# Nanobody mutations against a Bacteroidota RNA-binding protein

Target, an RNA-binding protein from Bacteroidota (possibly a single domain): MRFQDERSIKDLINQLVDQNKLKPKLLEAQLIADWTRIVGEPIAKYTEKIQVHKGQLILHISSPALRNELSFQRKALADLINKELNCDFIEDVLVK

Starting nanobody, numbered sequentially along the chain: QVQLQESGGGLVQTGGSLRLSCKASGRTSSLSVMAWSRQAPGKQREFVASIKLDSGETYYSGSVKGRFTVSRDNAKETVYLQMNDLKPEDSAVYYCAAVRLFASAPRIEWYSYWGRGTQVTVSS

All structures and binding effects here are computed, not measured.

## R100->N

Q: The binder's R100, in CDR3, packs against target L80 and forms a salt bridge with E84, but lies near the like-charged R37. How does asparagine fare?

A: It comes out behind the starting design in the prediction, with no reliable pose. Losing the salt bridge may cost more than relieving the repulsion gains.

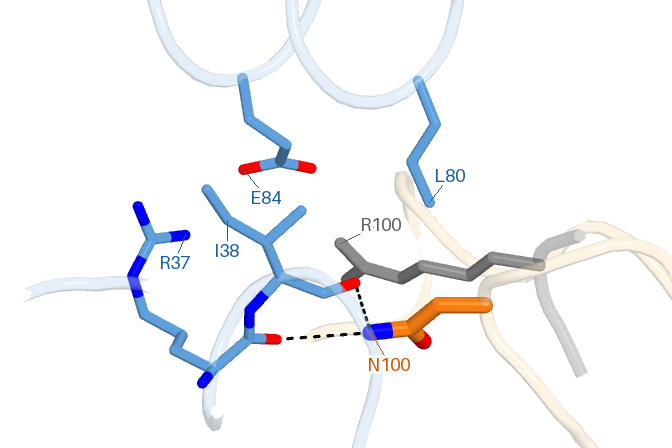
R100->N near target R37, I38, L80 and E84, with the old side chain gray, the new one orange and target residues blue. In every panel, a dashed line is a polar contact in that particular model; the text follows the consensus of the predictions, so the two can differ.

## F102->P

Q: F102, also in CDR3, rests against target I43, E69 and Q73. What does proline do there?

A: The calculation disfavors it and finds no dependable pose. This version of the loop may need the aromatic ring or a freer backbone.

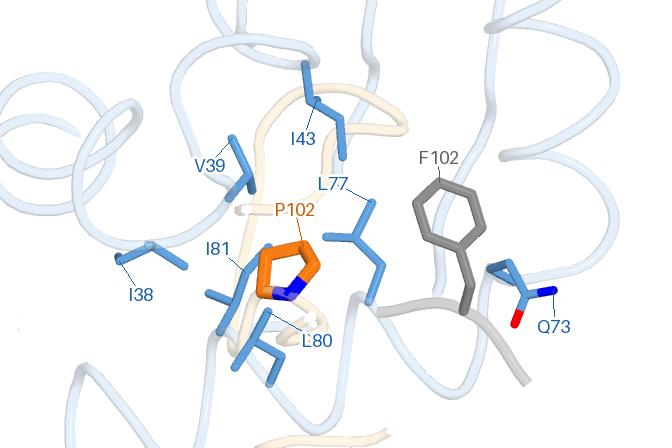
F102->P, overlaid on the earlier pose, near target I43, Q73 and L77.

## V99->R and L101->V

Q: In CDR3, V99 makes no consistent target contact, while L101 lies against target I43, L77 and L80. What follows from changing both?

A: The mutant comes out behind in the prediction, its placement uncertain. Either the added charge or the shorter hydrophobic side chain could be responsible.

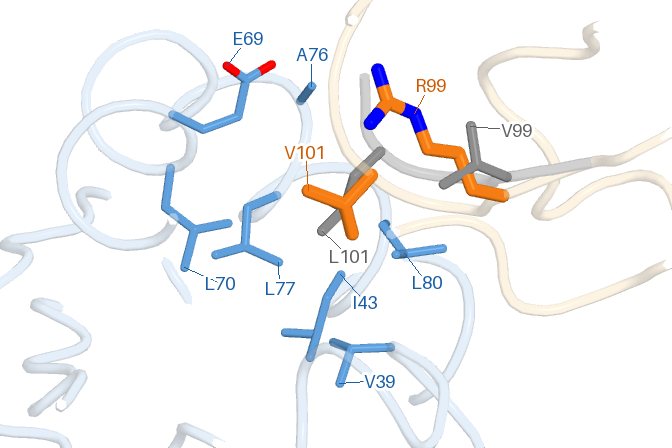
V99->R and L101->V near target V39, I43, L77 and L80.

## R100->N and A103->L

Q: R100 contacts target L80 and E84, and CDR3's A103 makes a backbone hydrogen bond to target Q73. How does this pairing compare?

A: It comes out far ahead in the prediction and becomes the incumbent, so both mutations carry forward. N100 hydrogen-bonds to the backbone of target I38 and still touches L80, while L103 packs against E69. Binder S29, S30 and S104 gain hydrogen bonds to target K83, E84 and E69 respectively, and F102 loses its packing on I43 and Q73. Since N100 alone is disfavored, leucine may reseat the loop so that asparagine's amide finds a partner. A103->L is not tested alone.

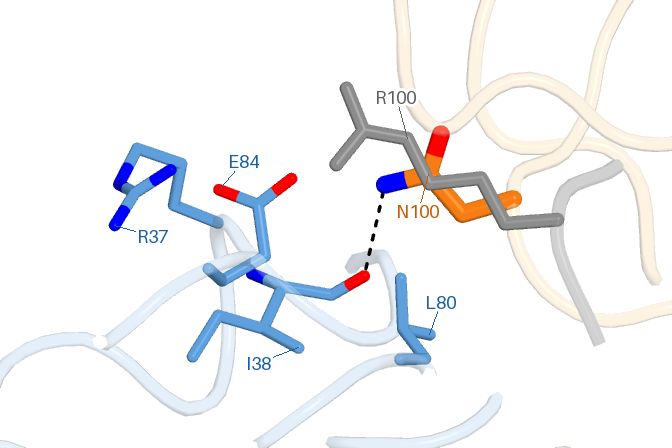
R100->N near target R37, I38, L80 and E84.

## S29->E and S104->L

Q: S29, in CDR1, makes a backbone hydrogen bond to target K83. S104, in CDR3, bonds to target E69 through both backbone and side chain. What do glutamate and leucine bring?

A: The calculation strongly disfavors them. Both backbone bonds survive, L104 packs against E69, and binder L101 picks up target L80. Replacing a hydroxyl with hydrocarbon beside a carboxylate is a plausible cost, though E29 may contribute.

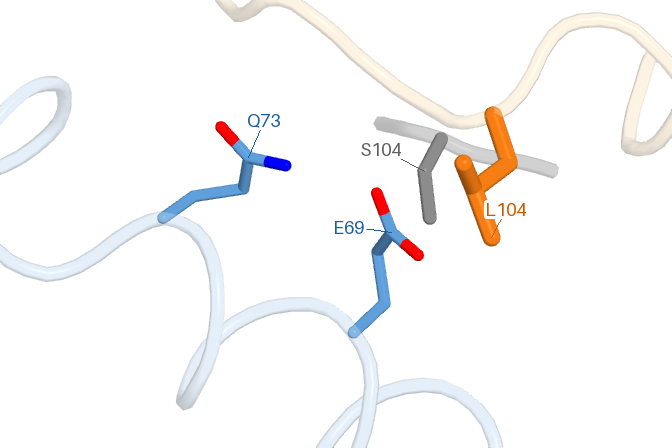
S104->L near target E69 and Q73.

## N100->V and W110->I

Q: N100 bonds to target I38's backbone and touches L80; W110, in CDR3, lies against target Y46 and L66. How do branched hydrophobic residues compare?

A: They come out far behind in the prediction, without a settled pose. Valine's side chain cannot hydrogen-bond and isoleucine covers less surface than tryptophan, so either could matter.

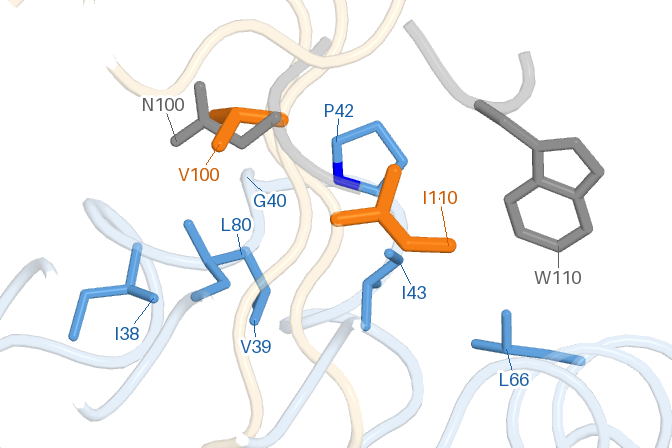
N100->V and W110->I, overlaid on the earlier pose, near target I38, I43, L66 and L80.

## F102->L and Y111->D

Q: In CDR3, F102 now only grazes target Q73, and Y111 only brushes P42. What happens when both rings are replaced?

A: The mutant is heavily disfavored by the calculation and has no reliable pose. Such light contacts do not explain the drop.

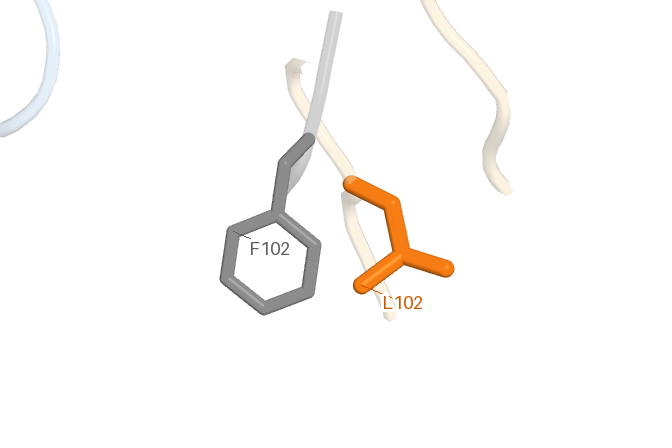
F102->L, with no target residue close enough to draw.

## W110->R

Q: W110 packs against target Y46 and L66. How does arginine perform there?

A: The prediction puts it far behind the incumbent, with uncertain docking. A flexible, charged side chain is probably a poor match for this largely nonpolar patch.

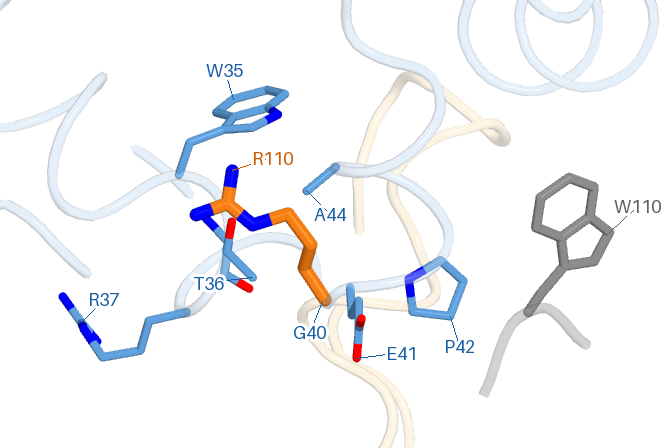
W110->R, overlaid on the earlier pose, near target R37, G40, E41 and P42.

## Y111->D

Q: Y111 makes only glancing contact with target P42. What does aspartate do by itself?

A: The calculation strongly disfavors it, and no dependable pose emerges. This mutation could therefore account for the previous result with F102->L. Tyrosine may support the loop's own shape, which target contacts would not reveal.

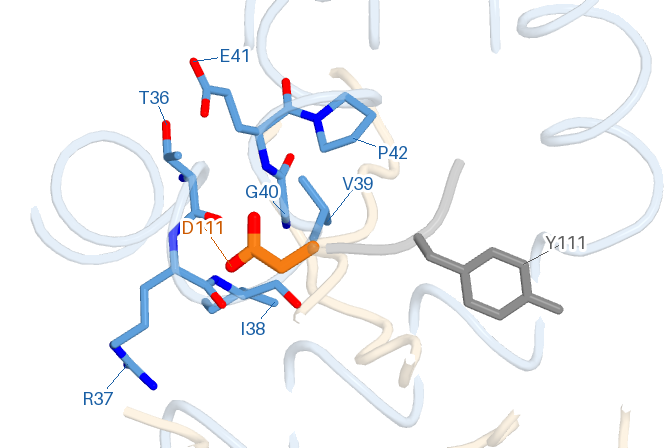
Y111->D, overlaid on the earlier pose, near target G40, E41 and P42.

## W110->M

Q: Methionine, like tryptophan, is hydrophobic. How does it serve at W110's place against target Y46 and L66?

A: It comes out far behind in the prediction and lacks a reliable pose. Hydrophobicity alone seems insufficient; the broad, rigid ring probably matters.

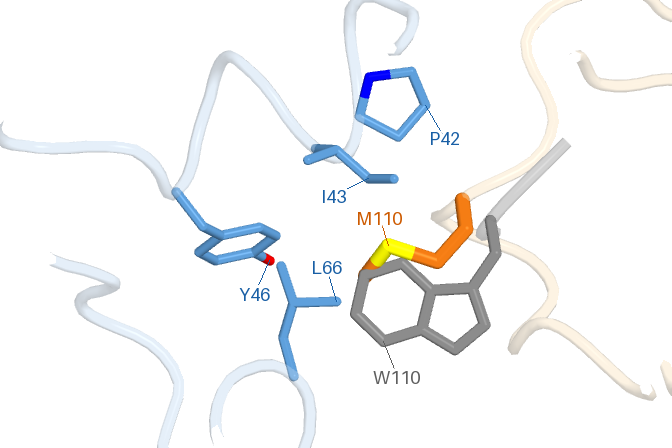
W110->M near target P42, I43, Y46 and L66.

## L101->V

Q: In the incumbent, L101 lies against target A76 and L77. What does shortening it do?

A: The calculation strongly favors valine, and this mutant becomes the incumbent. V101 packs against target V39 and I43 instead. Binder F102 regains Q73, W110 leaves Y46 and gains A65 and E69, and R27 loses its salt bridge with E84. The compact side chain may let the loop settle better against the target's helices. The earlier setback with valine could reflect V99->R or the different loop around it.

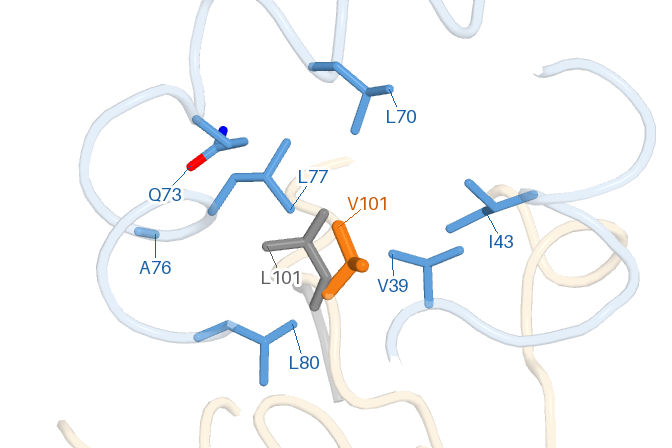
L101->V near target V39, I43, A76 and L77.

## L103->R and R107->Y

Q: In CDR3, L103 now just brushes target E69, and R107 just brushes A65. How do arginine and tyrosine fare?

A: The pair comes out far behind in the prediction, with no settled pose. The sparse contacts offer no explanation, and neither mutation is isolated.

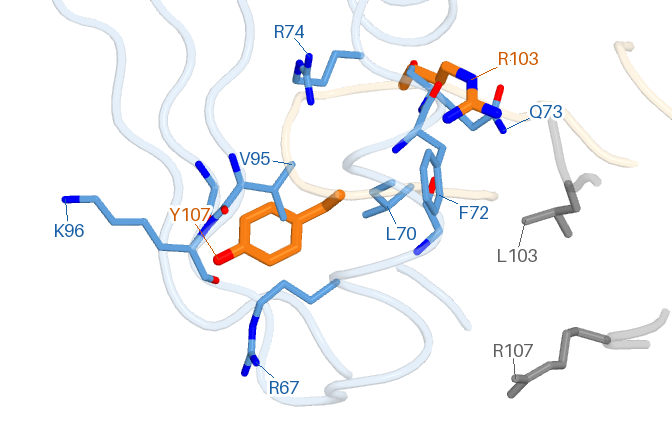
L103->R and R107->Y, overlaid on the earlier pose, near target E69, F72 and Q73.

## F102->P and S104->R

Q: F102 packs against target Q73, and S104 hydrogen-bonds to E69. What is their combined replacement worth?

A: The mutant comes out about level in the prediction, so the incumbent stays. P102 touches target A76, while R104 keeps the backbone bond to E69, forms a salt bridge with it and packs against F72. These contacts may offset the lost ring, or the ring may matter less in this loop than at the start.

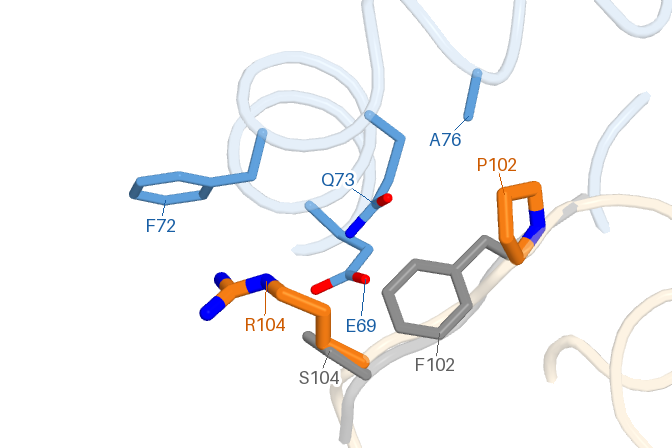
F102->P and S104->R near target E69, F72, Q73 and A76.

## S30->A and L103->H

Q: S30, in CDR1, hydrogen-bonds to target E84, while L103 grazes E69. How do alanine and histidine compare?

A: They are strongly disfavored by the calculation, and the pose is uncertain. Alanine lacks the bonding hydroxyl, and histidine may disturb a loop shape that leucine supports; the effects cannot be separated.

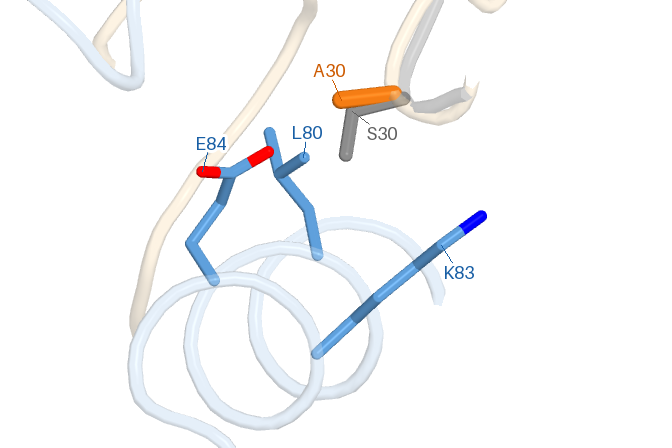
S30->A, overlaid on the earlier pose, near target L80, K83 and E84.

## S104->R and W110->E

Q: S104 bonds to target E69, and W110 spans I43, A65, L66 and E69. What happens when both become charged?

A: The prediction places this mutant far behind, with no dependable pose. R104 is tolerated alongside P102, so suspicion falls on E110, which would bring negative charge to nonpolar residues and close to target E69.

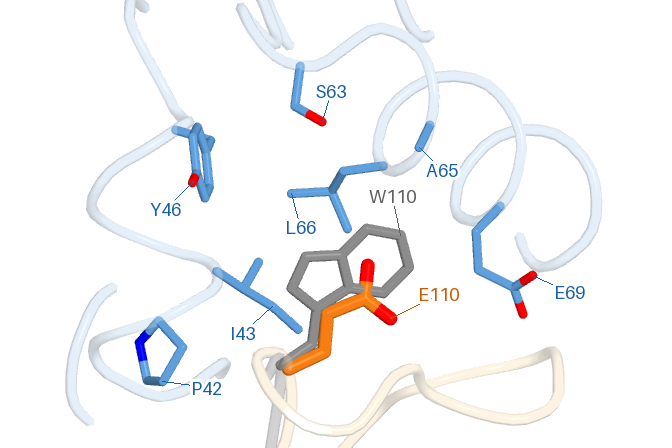
W110->E, overlaid on the earlier pose, near target I43, A65, L66 and E69.

## E109->N and S112->N

Q: In CDR3, E109 lightly touches target P42, and S112 hydrogen-bonds to the backbone of V39. What do asparagines do here?

A: The calculation disfavors them by a wide margin. N109 still brushes P42, while N112 packs against target G40 and P42 and bonds to E41's backbone instead. Binder R27 trades packing on target R37 for a salt bridge with E84. Losing the V39 bond or E109's charge may matter, but the contacts give no clear answer.

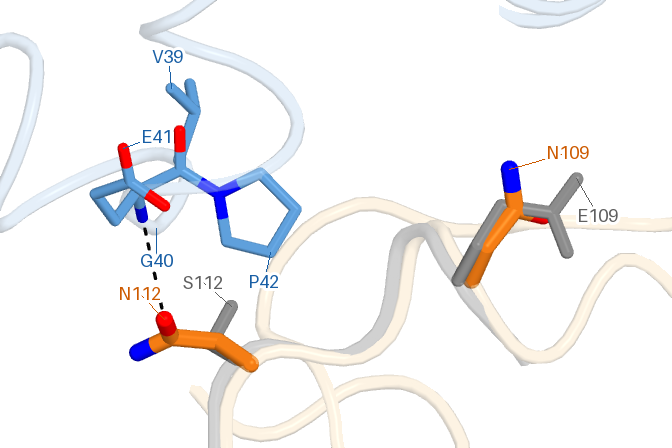
E109->N and S112->N near target V39, G40, E41 and P42.

## What this target wants from a binder

The best design carries R100->N, L101->V and A103->L. It comes out far ahead of the start in the prediction, with a confidently modelled interface.

Final sequence: QVQLQESGGGLVQTGGSLRLSCKASGRTSSLSVMAWSRQAPGKQREFVASIKLDSGETYYSGSVKGRFTVSRDNAKETVYLQMNDLKPEDSAVYYCAAVNVFLSAPRIEWYSYWGRGTQVTVSS

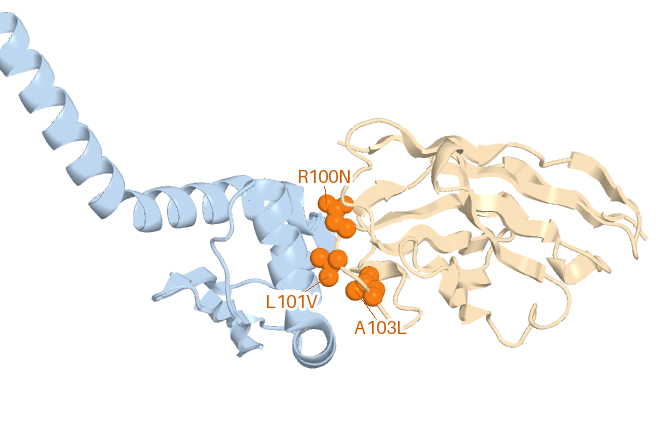
The final complex, target pale blue and binder pale orange, with side chains that differ from the start as orange spheres.

The predictions favor an interface carried mainly by CDR3: tryptophan at 110 across target I43, A65, L66 and E69, and a compact valine at 101 against V39 and I43. Asparagine at 100, bonding to target I38's backbone, is favored together with leucine at 103. Binder F102 rests on Q73, though proline is tolerated alongside R104.

Small polar residues supply further hydrogen bonds: binder S29 (through its backbone) to target K83, S30 to E84, S104 to E69 and S112 to V39's backbone. Evidence for keeping these serines comes only from paired mutations.

The predictions argue against smaller or charged replacements for W110, aspartate at 111, and N100 without L103. They also caution against assuming that a residue with little target contact is free to change.